# Substitutions in a minibinder against corrinoid adenosyltransferase

The target is corrinoid adenosyltransferase from the Terrabacteria group.

Target sequence: MTRKHHGDRGQTSLFDGARVSKTDGRIAALGSVDELNSALGVAMSSCPPGDHLDRLSWMQIRLFTLGSDLANPGGRARGDRITSSDVAALDTWLDGYRQSLPPLQHFILPGGTPAAASVNLARTVCRRAEREVFRLTSESTVSPYVPVFLNRLSDVLFELARALNHEAGVPENVWLGPRDRPDG

Starting minibinder: SEEKAIENELKQILKEADEAKGEEDEEEAKKILKKAKKLYMDYLSKDLFDQDPEYDAIKKIFFEILEKLQ

Folding the sequences together gives this model.
């Protein structure tokens, strides 16, 4: 049998058979998720042992699955997708952090311990990945829990960074902003 | 404020979503969903948006629209 597969190695068809802007959008989103996972790795390198570190490790594992889900939205059933259970785990932790931390009275500046500062950096990368994925949903198929997971993840990372500082005895670095108002 | 205006616009979009769902108008639902996603994505591009007092409300309204129409 002669060869029947023009572009049959798959990699050629990614750029030859698909429009560049569509391919660029998914590649950009995948790159942002990969960057996020690397940023979590940086944060973990200075995070003390305990629940926060375990949760960051879990996030890395789920982000690997999320990357696979994002790359192949029509994928297989077992472990290839972010699920409602993944989002529920984040919601549980978010509620726990919010219950254990004092409510914010002011905007806070990111920083503090090396782990908390790094988690906050990961948070902002996560927010960028969220935007890239939402943009992709307007032009391509994306599994429904992928953007929801990223949205919840950034909220968890915000509070987790606060928890790391709180447990280390590092006070919030408040931003008081402009206080001078003409009417008040 | 700009953030309060976004919240109010999303509240109006939620009303439109309720009407479109009640009338089972699938094409209107798609238009409404596209409008909500654009507004939310624009909001996400702001600095420190996740510390705005309106953030939880904006997020809640947006995801309620998604749940009704997706």
């Amino acid at each position: 049998m002669t060869r029947k597969h023009h572009g049959d190695r798959g990699q050629t068809s990614l750029f030859d058979g698909a429009r560049v802007s569509k391919t660029d959008g998914r590649i950009a989103a995948l790159g942002s998720v990969d960057e996020l996972n690397s940023a979590l790795g940086v944060a973990m390198s200075s995070c003390p042992p305990g629940d926060h570190l375990d949760r960051l490790s879990w996030m890395q594992i789920r982000l690997f699955t999320l990357g696979s889900d994002l790359a192949n939205p029509g994928g297989r059933a077992r472990g290839d997708r972010i699920t409602s259970s993944d989002v529920a785990a984040l919601d549980t932790w978010l509620d726990g952090y919010r219950q254990s931390l004092p409510p914010l009275q002011h905007f806070i500046l990111p920083g503090g311990t090396p782990a908390a500062a790094s988690v906050n950096l990961a948070r902002t990368v996560c927010r960028r990945a969220e935007r890239e994925v939402f943009r992709l949903t307007s032009e391509s198929t994306v599994s429904p829990y992928v953007p929801v997971f990223l949205n919840r993840l950034s909220d968890v990372l915000f509070e987790l960074a606060r928890a790391l500082n709180h447990e280390a005895g590092v006070p919030e670095n408040v931003w008081l902003g402009p206080r001078d108002r003409p009417d008040g | 404020s700009e953030e309060k205006a976004i919240e109010n616009e999303l509240k109006q979009i939620l009303k439109e979503a309720d009407e479109a769902k009640g009338e089972e108008d699938e094409e209107e639902a798609k238009k409404i969903l596209k409008k909500a996603k654009k507004l939310y994505m624009d909001y996400l591009s702001k600095d420190l948006f996740d510390q705005d007092p309106e953030y939880d409300a904006i997020k809640k309204i947006f995801f309620e629209i998604l749940e009704k129409l997706q």

All structures and binding outcomes here are computed predictions, and none has been tested experimentally.

## Round 1: L66F

Leu66, in the binder's third helix, has no lasting contact with the target. Phenylalanine here is predicted to boost binding, and the variant becomes the parent sequence for the next round. Its ring rests against target Phe134 and Pro147, probably reaching nonpolar surface that leucine leaves uncovered.

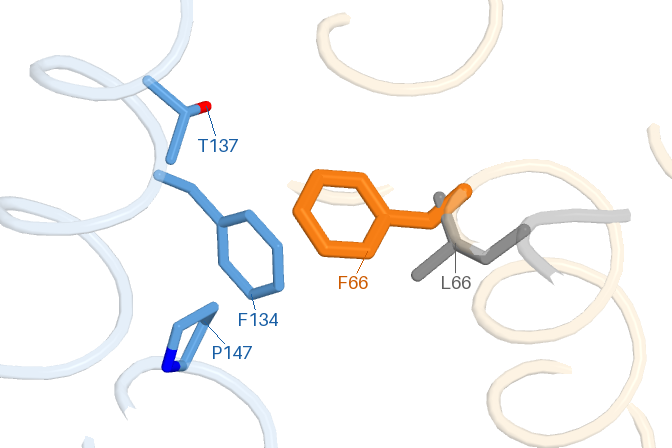
L66F beside target Phe134, Thr137 and Pro147, with the old side chain gray, the new one orange and target residues blue. The close-ups each come from a single predicted structure, whose polar contacts are dashed; only those that persist from model to model count as bonds in the text.

## Round 2: M41I

Met41, in the binder's second helix, lies against target Phe134 and Arg135. With isoleucine, predicted affinity increases, and the substitution is kept. Ile41 retains both partners and adds target Arg131, which also gains a hydrogen bond to the backbone of binder Leu44. A compact, branched side chain may seat this helix more closely.

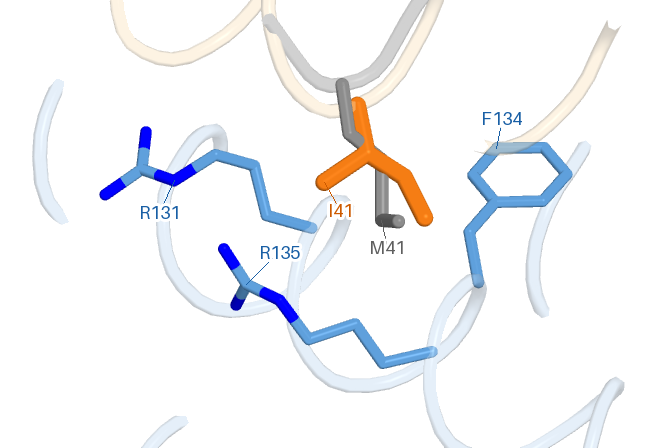
M41I with target Arg131, Phe134 and Arg135.

## Round 3: S45I

Binder Ser45, in the second helix, only grazes target Arg131. The isoleucine variant scores far below the parent sequence and is dropped. Ile45 merely brushes target Arg131 and Arg135, while binder Leu44 loses its contact with target Glu130 and its new hydrogen bond. The extra bulk seems to disturb neighboring contacts.

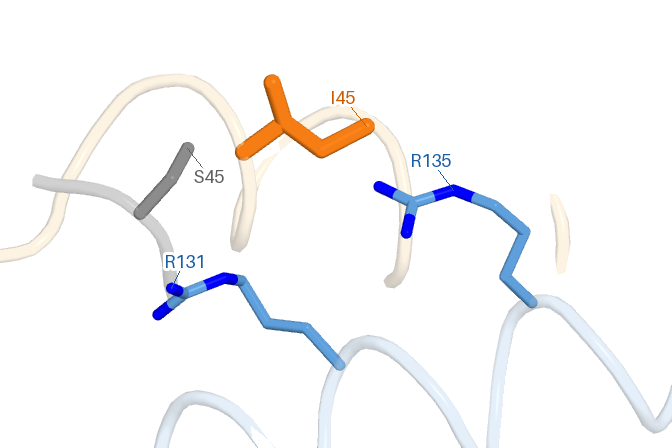
S45I with target Arg131 and Arg135.

## Round 4: Y40L+D50E+Y55F

Binder Tyr40 touches target Phe134 and hydrogen-bonds to Glu130 and Asn151. In the binder's loop, Asp50 forms salt bridges with target Arg123 and Arg127, and on its third helix Tyr55 hydrogen-bonds to target Asp155. Predicted binding is much weaker after the three substitutions, which are discarded. No reliable bound arrangement emerges, so their effects cannot be separated.

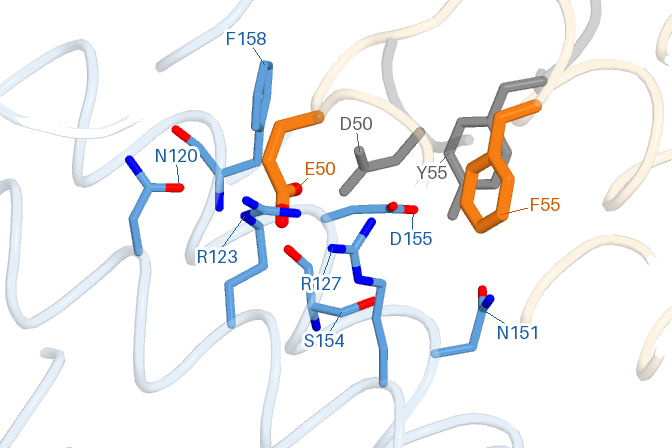
D50E and Y55F overlaid on the parent complex, near target Arg123, Arg127 and Asp155.

## Round 5: L44V+S45P+K59V

Binder Leu44 contacts target Glu130 and Arg131, and binder Ser45 skims Arg131. Lys59, on the binder's third helix, pairs with target Asp155 and touches Asn151, close to the like charges of Arg98 and Arg152. The combination is predicted to diminish binding and is set aside. Val44 keeps only Arg131, Pro45 has no stable partner, and Val59 hardly reaches Asn151. Reduced packing, the lost salt bridge or proline's strain on the helix could each contribute.

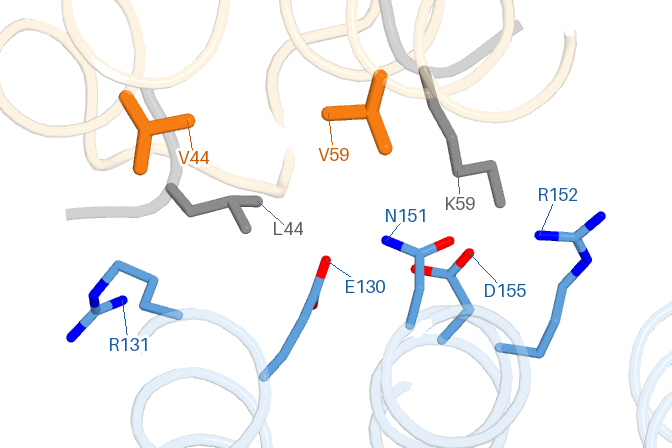
K59V and L44V with target Glu130, Arg131, Asn151 and Asp155.

## Round 6: Y55A

Binder Tyr55 both leans on target Asp155 and hydrogen-bonds to it. Predicted affinity decreases with alanine, so tyrosine stays. Ala55 makes no persistent contact, suggesting that this site rewards a side chain long enough to reach the aspartate.

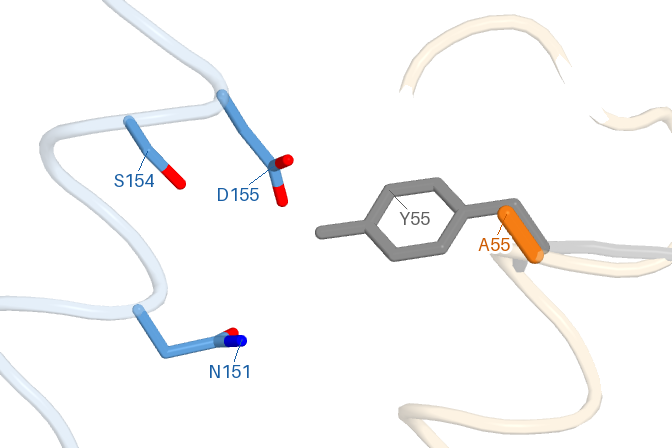
Y55A with target Asn151, Ser154 and Asp155.

## Round 7: D52P

Asp52, in the binder's loop, lightly touches target Phe107. Proline is predicted to diminish binding sharply and is not retained. Although Pro52 settles against Phe107, binder Leu48 loses that ring, binder Phe49 loses target Arg127, and binder Tyr55 loses its hydrogen bond to target Asp155. A more constrained backbone probably reshapes the loop.

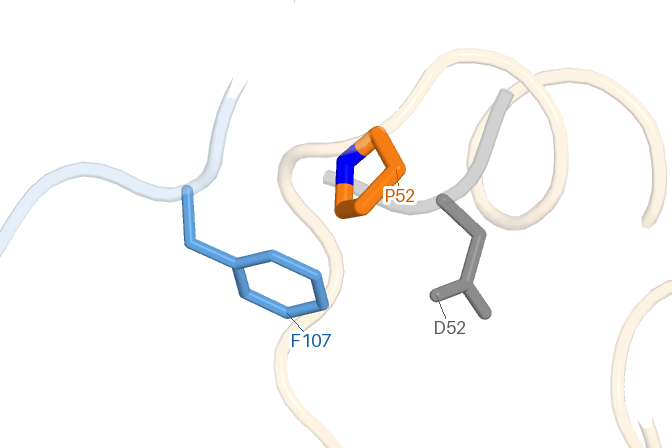
D52P with target Phe107.

## Round 8: Y40F

Binder Tyr40, on the second helix, meets target Phe134 with its ring and Glu130 and Asn151 with its hydroxyl. The phenylalanine variant scores above the parent sequence and replaces it. Phe40 keeps the ring contact, and binder Tyr55 gains a hydrogen bond to Asn151. The hydroxyl's bonds may not have repaid the cost of removing it from water.

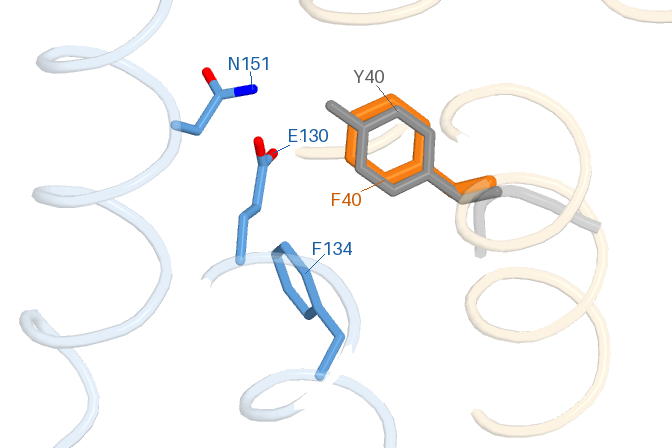
Y40F with target Glu130, Phe134 and Asn151.

## Round 9: L48N

Leu48, in the binder's loop, rests on target Phe107. With asparagine, predicted binding is far weaker, and the parent sequence stands. The complex cannot be modelled with confidence. Losing a nonpolar contact may matter in this background, but no structure supports that explanation.

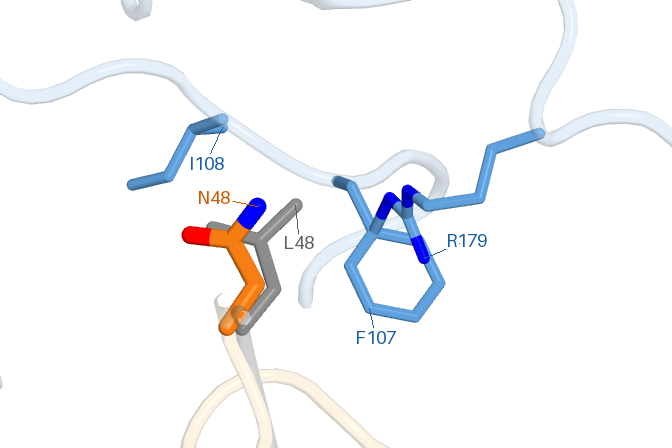
L48N overlaid on the parent complex, near target Phe107, Ile108 and Arg179.

## Round 10: Q51H

Gln51, also in the binder's loop, contacts target Phe107 and Phe158 and hydrogen-bonds to the backbone of Ile108. Predicted affinity decreases steeply with histidine, which is rejected. The variant has no dependable placement on the target. A rigid ring may be unable to reproduce the reach and bonding geometry of glutamine's amide.

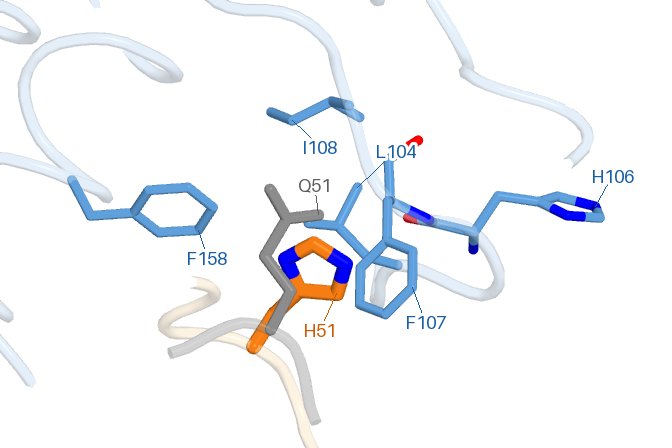
Q51H with target Phe107, Ile108 and Phe158.

## Round 11: K4E

Lys4, in the binder's first helix, makes no sustained target contact. The charge reversal scores far below the parent sequence and is abandoned. Glu4 has no partner either, yet the binder shifts, and its Lys37 loses a hydrogen bond to target Thr137. Local contacts do not explain this result.

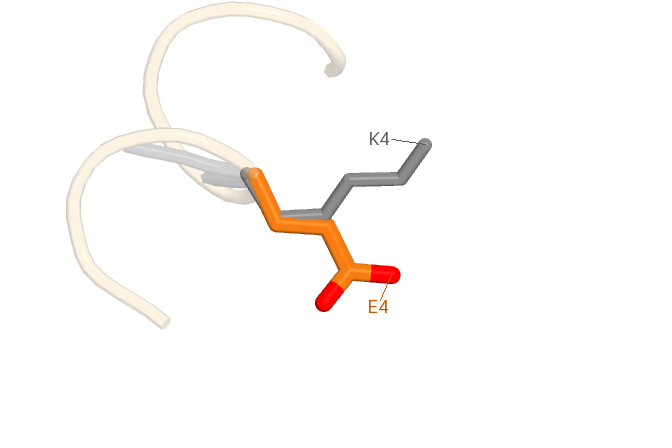
K4E with the two binders superposed and no target residue near enough to draw.

## Round 12: K59T

Binder Lys59 forms a salt bridge with target Asp155 despite the nearby Arg98 and Arg152. Threonine is predicted to diminish binding greatly, so lysine remains. No convincing complex is obtained. Like valine in round 5, threonine is short and uncharged, which suggests that the salt bridge outweighs the repulsion.

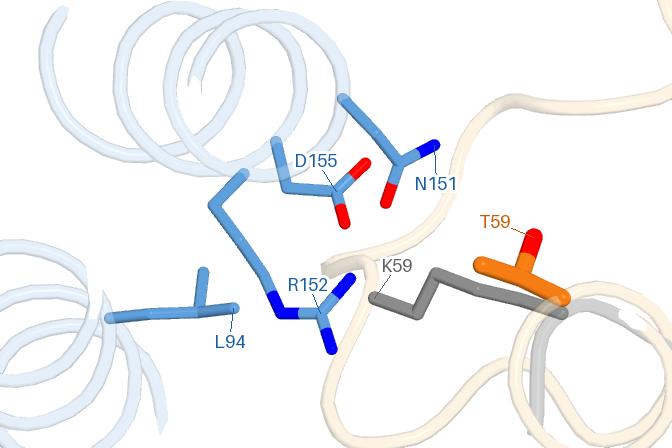
K59T overlaid on the parent complex, near target Asn151, Arg152 and Asp155.

## Round 13: I41Y

Binder Ile41 sits against target Phe134 and Arg135. Tyrosine makes predicted binding much weaker and is not carried forward. Tyr41 touches target Phe134 and Ser138 as the binder moves, breaking the contacts of binder Lys37 with target Thr137 and binder Leu48 with target Phe107. The ring is probably too large for the space isoleucine fills.

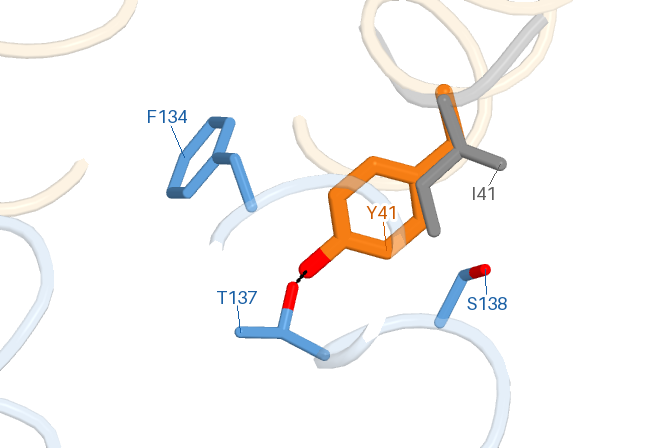
I41Y with the two binders superposed, beside target Phe134, Thr137 and Ser138.

## Round 14: K37I+K46L+L48N

Lys37, on the binder's second helix, hydrogen-bonds to target Thr137. In the binder's loop, Lys46 has no regular partner and Leu48 lies on target Phe107. Predicted affinity increases, and all three substitutions enter the parent sequence. Ile37 covers target Phe134 and Ser138, Leu46 stays clear of the target, and Asn48 still meets Phe107.

Because L48N alone scores so poorly, one or both of its companions must change or offset its effect. Added nonpolar packing at position 37 is plausible, but no variant isolates it.

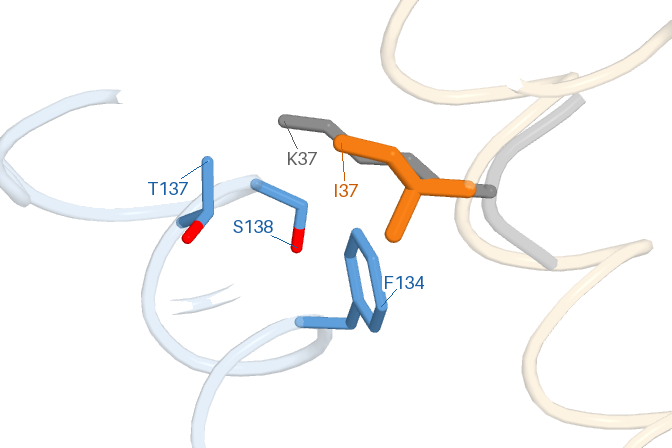
K37I with target Phe134, Thr137 and Ser138.

## Round 15: F49S

Phe49, in the binder's loop, lies along target Arg127. Serine leaves predicted binding essentially unchanged, and the parent sequence is retained. Ser49 hydrogen-bonds to Arg127, while binder Tyr55 loses hydrogen bonds to target Arg127 and Asn151. The gains and losses appear to balance.

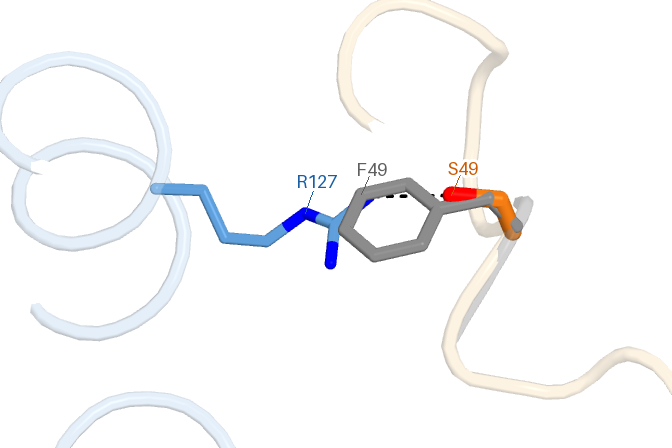
F49S with target Arg127.

## Round 16: L69V

Leu69, near the end of the binder's third helix, does not consistently touch the target. Valine is predicted to boost binding and is adopted. Val69 makes no contact either, although binder Ile37 now reaches target Thr137 and some contacts elsewhere lapse. The contacts offer no clear explanation.

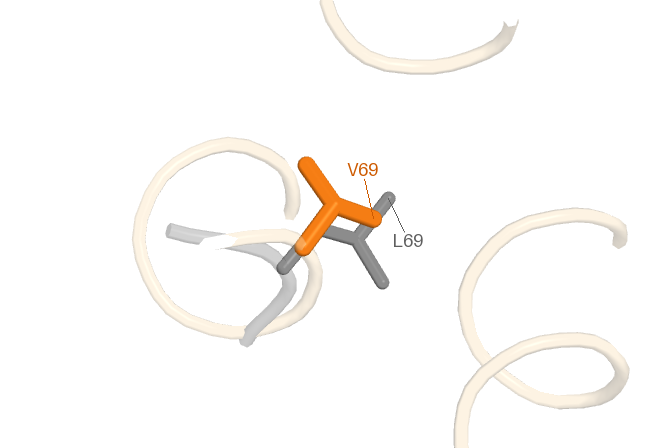
L69V, with no target residue near enough to draw.

## Round 17: F40I

Binder Phe40 rests against target Phe134. The isoleucine variant scores far below the parent sequence and is discarded. Ile40 still touches Phe134, so contact alone is evidently insufficient. A flat aromatic ring probably fits here better than a branched chain.

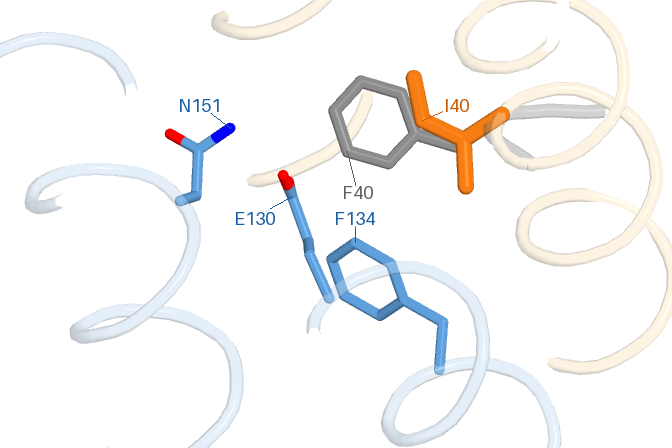
F40I with target Glu130, Phe134 and Asn151.

## Round 18: L44I

Binder Leu44 contacts target Glu130 and Arg131. Predicted affinity is about the same with isoleucine, and leucine stays. Ile44 keeps both partners, suggesting that either isomer can cover their aliphatic stems.

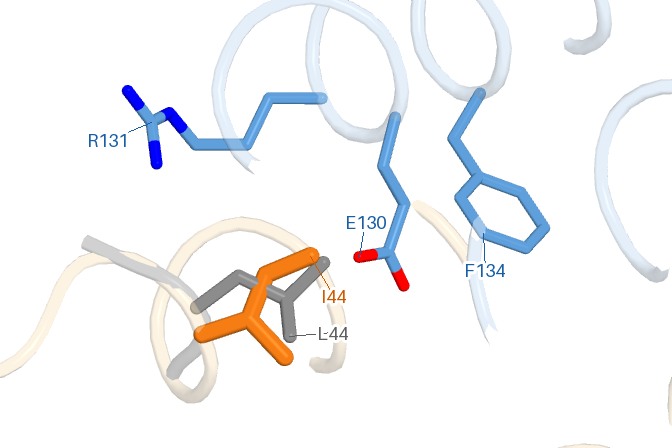
L44I with target Glu130, Arg131 and Phe134.

## The resulting design and the target's preferences

The best design comes from round 16 and carries K37I+Y40F+M41I+K46L+L48N+L66F+L69V. Its interface is modelled with confidence, and its predicted binding is far stronger than that of the starting minibinder.

Final sequence: SEEKAIENELKQILKEADEAKGEEDEEEAKKILKKAIKLFIDYLSLDNFDQDPEYDAIKKIFFEIFEKVQ

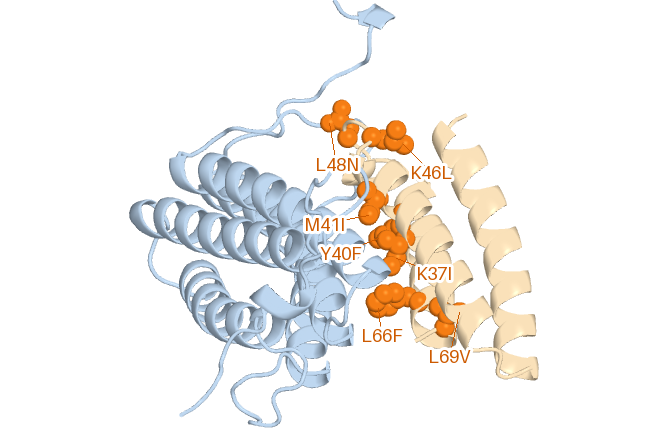
The final complex, with the target pale blue, the binder pale orange and side chains that differ from the start as orange spheres.

The predictions favor a nonpolar cluster around target Phe134, supplied by binder Ile37, Phe40, Ile41, Phe62, Phe63 and Phe66. Phenylalanine suits positions 40 and 66, isoleucine suits 41, and either leucine or isoleucine serves at 44.

Beside this cluster, the favored design keeps binder Tyr55 and Lys59 against target Asp155, and binder Gln51 at the backbone of target Ile108. Binder Asp50 pairs with target Arg123 and Arg127, and binder Asp56 with target Arg98, though neither aspartate is tested alone. Binder position 49 accepts phenylalanine or serine, whereas asparagine at 48 is tolerated only alongside K37I+K46L.

On the binder, the predictions argue against tyrosine at 41, isoleucine at 40 or 45, histidine at 51, proline at 52 and short side chains at 55 or 59. They also disfavor glutamate at 4, a reminder that positions outside the interface can still matter.